Side-chain substitutions in a minibinder against ribosomal protein uS3c

The target is small ribosomal subunit protein uS3c from Chara vulgaris.

Target sequence: MGQKIHPLGFRLGFIQEHYSHWFAKANSYSELLQEDKEIRSCIYNHIRNHVRNSSNYGGIARINIYRRTDLVQLQIHTGFPALLIENRIRGLEHLRRDIQEKIDHKKRKLRMTLVEVLKPYTEPTILAEYIALQLENRVAFRRVMKKAIQLAKISDIKGIKIQIAGRLNGAEIARNEWIQKGRLPLQMLRANIHYCHYPAHTIYGVLGIKVWIFREKII

Starting binder sequence: GKRIFRLKAKDYSGYFFEAQIISDEDGNESGKLVLTLSDDPDDFPPGDFYSDDDFIDVLDNFFRNR

Co-folded model of the target and the binder:
Amino acid sequence: MGQKIHPLGFRLGFIQEHYSHWFAKANSYSELLQEDKEIRSCIYNHIRNHVRNSSNYGGIARINIYRRTDLVQLQIHTGFPALLIENRIRGLEHLRRDIQEKIDHKKRKLRMTLVEVLKPYTEPTILAEYIALQLENRVAFRRVMKKAIQLAKISDIKGIKIQIAGRLNGAEIARNEWIQKGRLPLQMLRANIHYCHYPAHTIYGVLGIKVWIFREKII
Amino acid sequence: GKRIFRLKAKDYSGYFFEAQIISDEDGNESGKLVLTLSDDPDDFPPGDFYSDDDFIDVLDNFFRNR
């Protein structure tokens, strides 16, 4: 049984959105990829610099980047938009300004859209970020996994699996621990299973976090 | 269907904002926020742009009632 087919790689062509939606000539392709990385880093750094309490997390589900000849269109899907707005609209204005400076090589226009995700704990990226923050704050991994499943089950999901790998609780030997609730038919081509792999940077090293969420169907 | 509340505004530095609060037909608090920022007023539907202060008050009220 060769082993485990990762559900995301198997399903990307059927149910997942691509994060960057643009075309480039070969001679500018690497430059635009680097620009996309800088834009994404700017957004995540903005969240970390401007949200600083013990319960803070950015809640970014995805960042879609669309490009046309003189327009960069940026969609930020977040579960907690008040955190990004900080002091009303002024936080978003600062973020927009920072991003504009990164793309202003050719005076391109920036259209920035913030889209709320109403069920944030059904997004594996948001849930994985929550788990990572808890582990980085030294919460015991079993408590983190149970709480994360509790949060996800408030929203109408069919199944969830969480796996954490590394030096759990600072142990000398790395191990894998997982918990699963509900249905998770990883072999079905048409199953709506959403997956994220996310790192937690602890004082003992990096923990790998994997989250699978099965929803009935995409709406 | 869906109910959409829209408010457009501009700030003192010349940028334009649009808030859409998209709700189910019952209008209960589960509205979804879509906020767009652009330096081009033609990116937004026709109509008047409110002041920055009025826009902030609408967003504050929206978040307070969540």

All structures and binding effects described here come from computation rather than measurement.

With serine 30 to glycine, valine 34 to phenylalanine and leucine 37 to phenylalanine in the binder, interaction with the target is predicted to be disfavoured. Position 30 has no lasting contact in either form. On the binder's third strand, Phe34 still meets target Val115, and Phe37 still meets target Leu92 and Met112. The rings add bulk without finding new partners and may shift their neighbours, since binder Lys32 loses target Glu116 and Leu118. The starting design remains the parent sequence, on which the next variant is built.

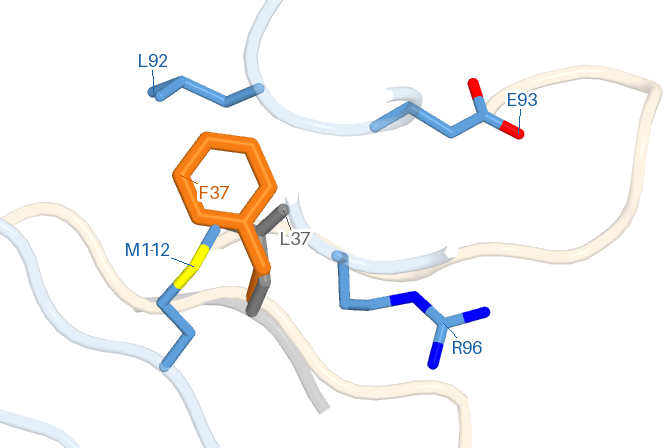
Leucine 37 to phenylalanine, with the old side chain gray, the new one orange, and target Leu92, Glu93, Arg96 and Met112 blue. The close-ups each come from a single predicted structure, whose polar contacts are dashed; the text goes by what most predictions agree on, which may be fewer bonds.

The variant combining tyrosine 15 to phenylalanine, lysine 32 to arginine and leucine 37 to isoleucine shows improved predicted binding. Phe15 gives up a hydrogen bond to target Arg96 but lies against Glu93, Arg96 and Arg97 on the target helix. Ile37 adds target Glu93 and Arg96 to leucine's contacts, Arg32 keeps lysine's partners, and binder Asp39 gains a salt bridge to Arg96. Broader packing along the carbon stems of these charged residues plausibly helps. All three substitutions are carried forward.

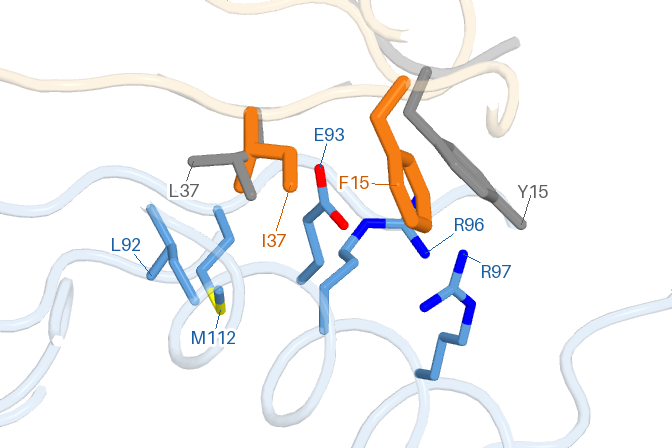
Leucine 37 to isoleucine and tyrosine 15 to phenylalanine, with target Leu92, Glu93, Arg96, Arg97 and Met112.

Taken together, phenylalanine 17 to tryptophan, arginine 32 to glutamine and aspartate 39 to glutamate make little difference to modelled binding. Trp17 keeps target Ile89 and trades Glu93 for Leu92, while Gln32 adds a hydrogen bond to the backbone of target Glu116. The longer Glu39 loses the salt bridge to target Arg96. Gains and losses may cancel, and the parent sequence stays.

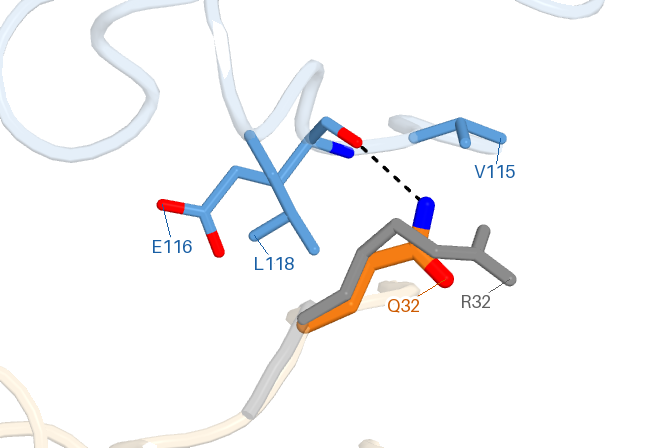
Arginine 32 to glutamine, with target Val115, Glu116 and Leu118.

For valine 34 to isoleucine with isoleucine 56 to aspartate, predicted binding improves slightly on the parent sequence. Ile34 rests on target Val115 as valine does, preserving the branching near the backbone that suits a strand. On the binder helix, Asp56 retains contact with target Arg88, reaches Ile89 and hydrogen bonds to its backbone. Binder Asp53 loses its salt bridge to Arg88, which may limit the benefit. Both substitutions are kept.

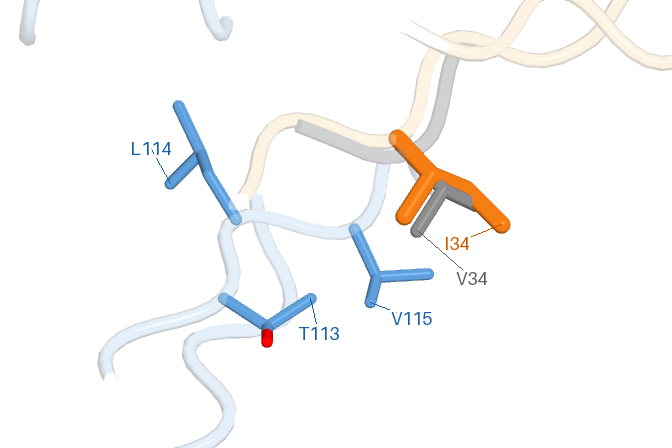
Valine 34 to isoleucine, beside target Thr113, Leu114 and Val115.

Computationally, the binder carrying phenylalanine 17 to tyrosine, phenylalanine 55 to leucine and aspartate 56 to leucine binds less well than the parent sequence. Tyr17 hydrogen bonds to target Glu93 but leaves Leu92, and binder Ser13 loses its own bond to Glu93, suggesting that the hydroxyl merely replaces an existing partner. The smaller Leu55 only grazes target Ile89, and Leu56 has no polar group to bond with that residue's backbone.

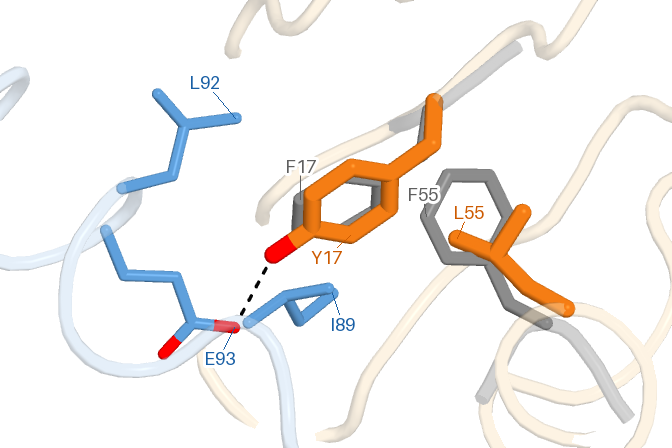
Phenylalanine 17 to tyrosine and phenylalanine 55 to leucine, with target Ile89, Leu92 and Glu93.

With phenylalanine 15 to aspartate, serine 38 to tyrosine and arginine 66 to valine, the interaction is expected to be strongly disfavoured. Asp15 forms salt bridges with target Arg96 and Arg97, but sacrifices the ring's packing and puts negative charge near target Glu93. Val66 cannot keep the salt bridge to target Glu116. Tyr38 gains contact with target Arg111, apparently too little to compensate.

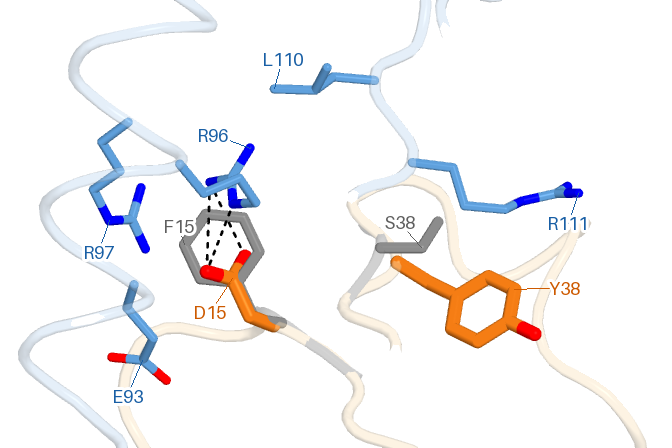
Phenylalanine 15 to aspartate and serine 38 to tyrosine, with target Glu93, Arg96, Arg97 and Arg111.

The variant with phenylalanine 17 to valine, isoleucine 34 to methionine and isoleucine 37 to arginine shows greatly reduced predicted binding. It cannot be placed reliably on the target, so its contacts are unknown. In the parent sequence, Phe17 and Ile37 both cover target Leu92, and shrinking one while charging the other may undo that hydrophobic patch.

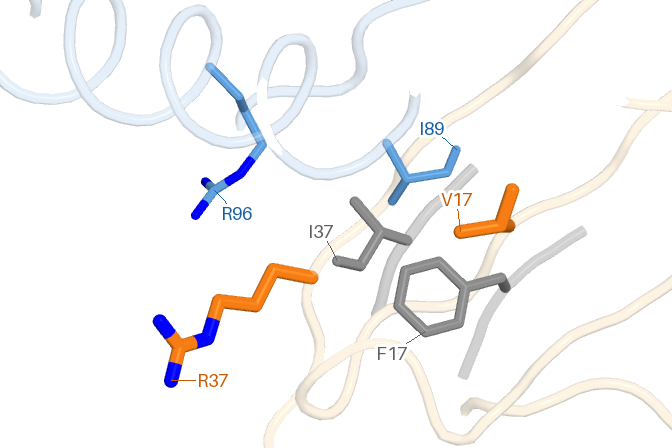
Isoleucine 37 to arginine and phenylalanine 17 to valine, with the parent overlaid on the new pose near target Ile89 and Arg96.

The combination of glycine 31 to aspartate, arginine 32 to glutamine and arginine 66 to lysine is a predicted gain for binding. Asp31, like glycine, only brushes target Glu116 and Leu118, and Lys66 preserves the salt bridge to Glu116. Gln32 stays against Leu118 and exchanges packing on Glu116 for a hydrogen bond to its backbone. That bond may contribute, as may the lower positive charge facing an arginine-rich surface, but Gln32 also appears in an earlier neutral variant and cannot take sole credit. All three enter the parent sequence.

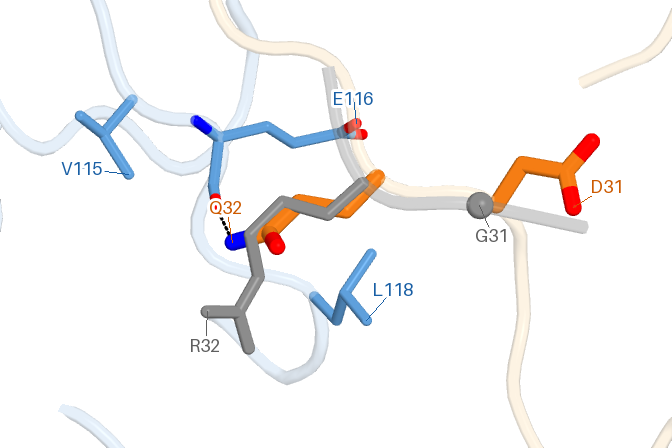
Arginine 32 to glutamine and glycine 31 to aspartate, with target Val115, Glu116 and Leu118.

For aspartate 11 to tryptophan, serine 13 to lysine and serine 38 to tryptophan, computed binding deteriorates sharply. Trp11 removes a negative charge near target Glu93 but finds no stable partner. Lys13 loses serine's hydrogen bond to Glu93 and brings positive charge close to target Arg90. Although Trp38 reaches target Arg111, binder Phe15 and Phe17 both lose contacts with the target helix, suggesting that the larger residues unseat the existing packing.

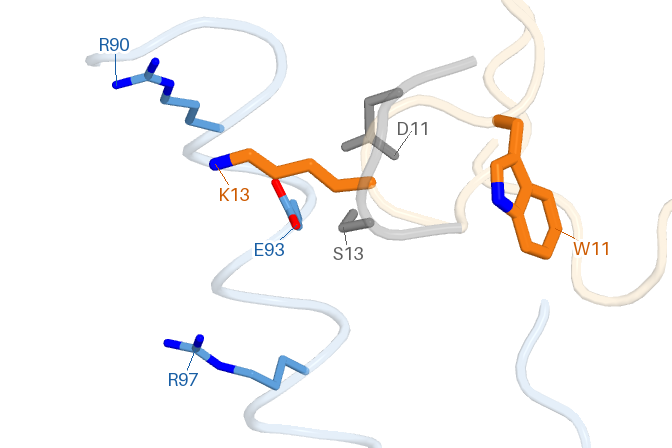
Serine 13 to lysine and aspartate 11 to tryptophan, with target Arg90, Glu93 and Arg97.

In the calculations, the binder bearing isoleucine 34 to tyrosine, aspartate 52 to tryptophan and aspartate 56 to tyrosine binds far less well than the parent sequence. No dependable arrangement of the complex emerges. The original Ile34 touches target Val115 and both aspartates touch target Ile89, and these sites may lack room for three large rings.

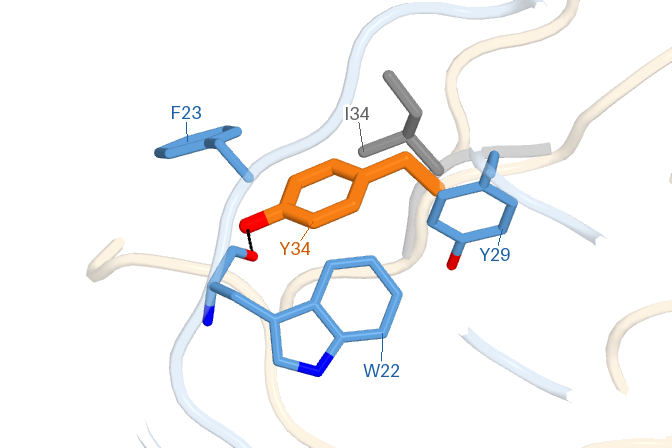
Isoleucine 34 to tyrosine, with the parent overlaid on the new pose near target Trp22, Phe23 and Tyr29.

With serine 13 to asparagine, leucine 33 to histidine and threonine 36 to asparagine, the interaction is predicted to be heavily disfavoured, and the binder's position becomes uncertain. In the parent sequence, Leu33 pairs backbone to backbone with target Glu116, while Ser13 and Thr36 hydrogen bond to target Glu93 and Thr113 respectively. Histidine is more polar than leucine and asparagine suits strands less than threonine, so the strand pairing may suffer.

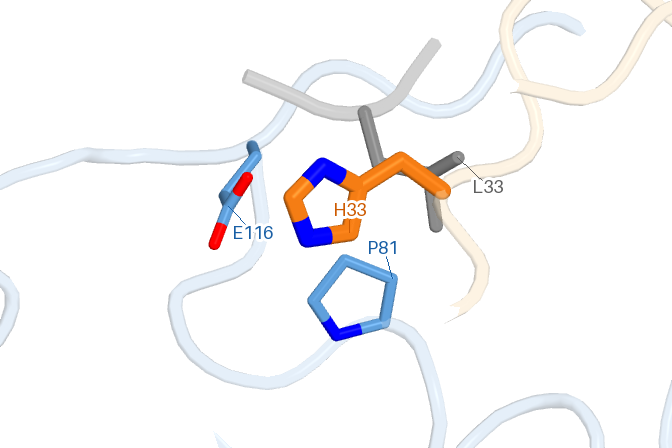
Leucine 33 to histidine, with target Pro81 and Glu116.

The variant with aspartate 11 to serine, leucine 35 to isoleucine and phenylalanine 55 to leucine shows essentially unchanged predicted binding. Ser11 replaces a like-charge approach to target Glu93 with a hydrogen bond. Ile35 keeps target Leu92 and the backbone bond to Leu114, though not the packing against Leu114, and Leu55 still meets target Ile89. Binder Asp56 loses its hold on Ile89, perhaps offsetting any benefit. The parent sequence is retained.

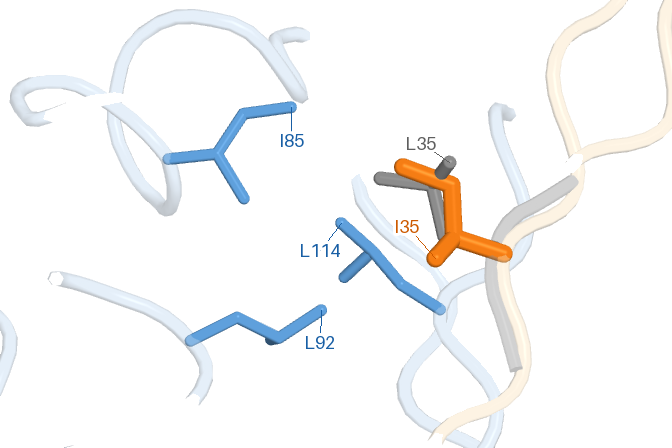
Leucine 35 to isoleucine, among target Ile85, Leu92 and Leu114.

Together, phenylalanine 15 to tryptophan, leucine 59 to threonine and lysine 66 to tyrosine amount to a large loss for modelled binding. Trp15 hydrogen bonds to target Glu93 but gives up Arg97, and the shorter Thr59 scarcely reaches target Arg88. Tyr66 offers target Glu116 packing and a hydrogen bond in place of a salt bridge. Binder Asp39 also loses its bridge to target Arg96, so poorer charge pairing may compound the lost packing.

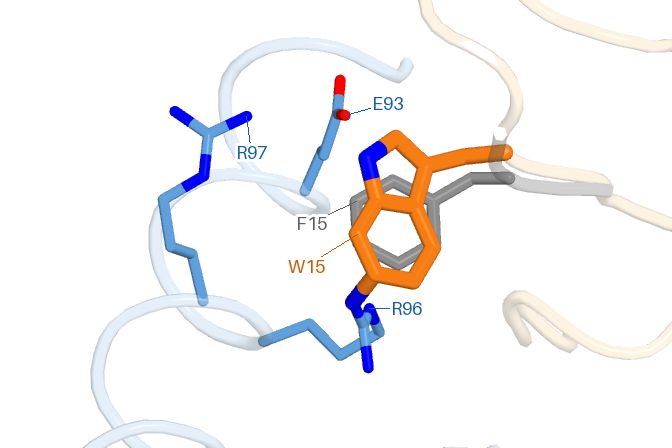
Phenylalanine 15 to tryptophan, with target Glu93, Arg96 and Arg97.

For phenylalanine 17 to leucine, aspartate 56 to glutamate and aspartate 60 to glutamate, predicted binding slips slightly. Leu17 holds target Ile89 but loses Leu92 and Glu93. Glu56 reproduces aspartate's contacts, whereas Glu60 loses the salt bridge to target Arg88. As at binder position 39, conserving a charge does not ensure that a longer side chain keeps its partner.

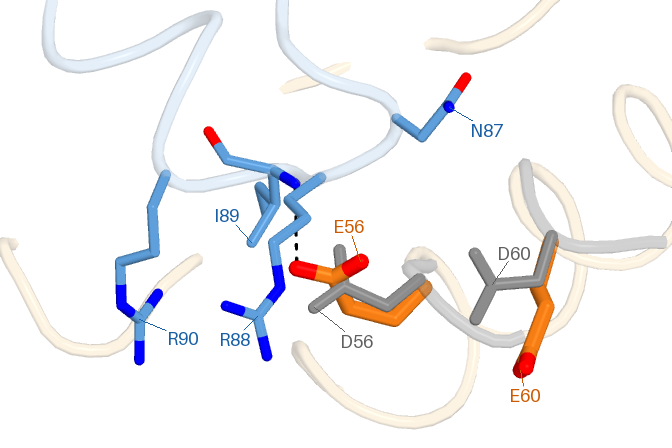
Aspartate 56 to glutamate and aspartate 60 to glutamate, with target Asn87, Arg88, Ile89 and Arg90.

As modelled, the binder carrying phenylalanine 17 to tyrosine, glutamate 29 to valine and threonine 36 to tryptophan binds much more poorly than the parent sequence. Its placement is too doubtful for contacts to explain why. The original Glu29 only skims target Leu118, so likelier causes are the bulky Trp36, replacing the hydrogen-bond partner of target Thr113, and the added hydroxyl at binder position 17.

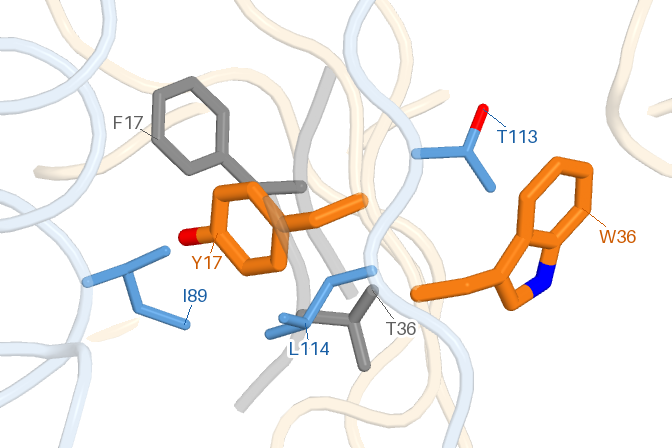
Phenylalanine 17 to tyrosine and threonine 36 to tryptophan, with the parent overlaid on the new pose near target Ile89, Thr113 and Leu114.

With phenylalanine 17 to tryptophan, aspartate 52 to glutamate and aspartate 56 to leucine, the interaction is expected to be largely unaffected. Trp17 again covers target Ile89 and Leu92 while leaving Glu93. Glu52 gains a salt bridge to target Arg90 but approaches the negative Glu93, and Leu56 keeps target Arg88 and Ile89 without the backbone hydrogen bond. These exchanges appear to balance, and none is adopted.

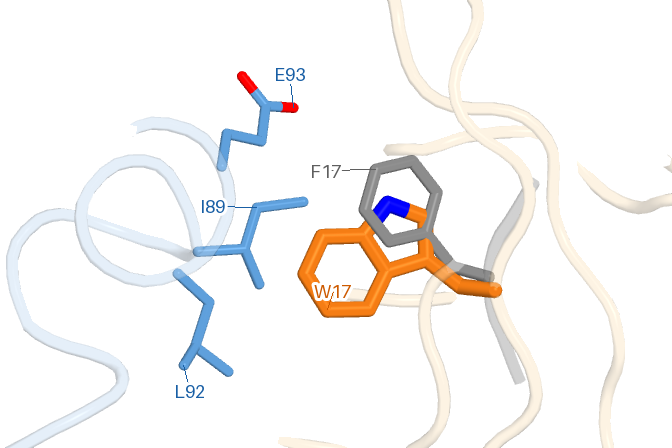
Phenylalanine 17 to tryptophan, with target Ile89, Leu92 and Glu93.

The variant with isoleucine 34 to leucine, aspartate 52 to isoleucine and aspartate 56 to leucine shows severely reduced predicted binding and has no trustworthy placement. Leu56 is tolerated in the preceding variant, so suspicion falls on the altered branching opposite target Val115, or on removing both acids from beside target Ile89, which is flanked by arginines.

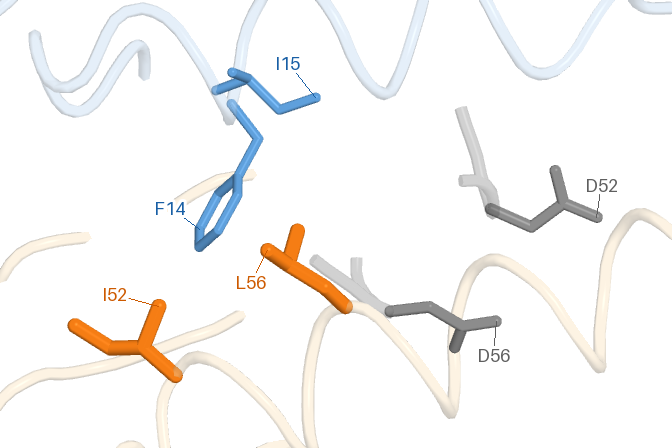
Aspartate 56 to leucine and aspartate 52 to isoleucine, with the parent overlaid on the new pose near target Phe14 and Ile15.

The best design of the series is predicted to bind far better than the start, with a confidently modelled interface. It differs in having Phe15, Asp31, Gln32, Ile34, Ile37, Asp56 and Lys66.

Final binder sequence: GKRIFRLKAKDYSGFFFEAQIISDEDGNESDQLILTISDDPDDFPPGDFYSDDDFDDVLDNFFRNK

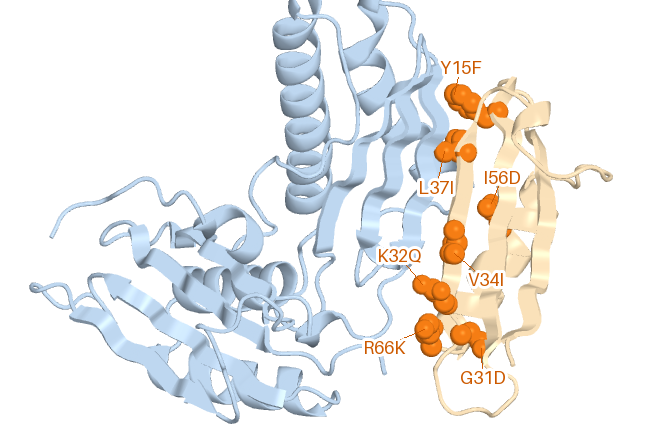
The final complex, with the target pale blue, the binder pale orange and side chains that differ from the start as orange spheres.

The predictions favour a binder strand whose positions 33, 35 and 37 pair with the backbone of target Glu116, Leu114 and Met112. Because substitutions come in groups, individual preferences are inferred. The strand is best served by leucine at 33, leucine or isoleucine at 35, isoleucine at 34 and 37, and hydrogen bonds from Gln32 and Thr36. Against the target helix, the favoured binder residues are phenylalanine at 15 and phenylalanine or tryptophan at 17, while binder Phe63 covers target Pro81, Ala82 and Ile85.

Around this core, the predictions favour complementary charge: binder aspartates at 39, 40, 43 and 60 for target Arg96, Lys109, Arg111 and Arg88, an acid retained at 52 or 56, and a basic residue at 66 for target Glu116. They disfavour variants with aromatic bulk at binder positions 34 and 36 to 38, charge at 15 or 37, or a larger residue in place of Ser13, even where new contacts appear.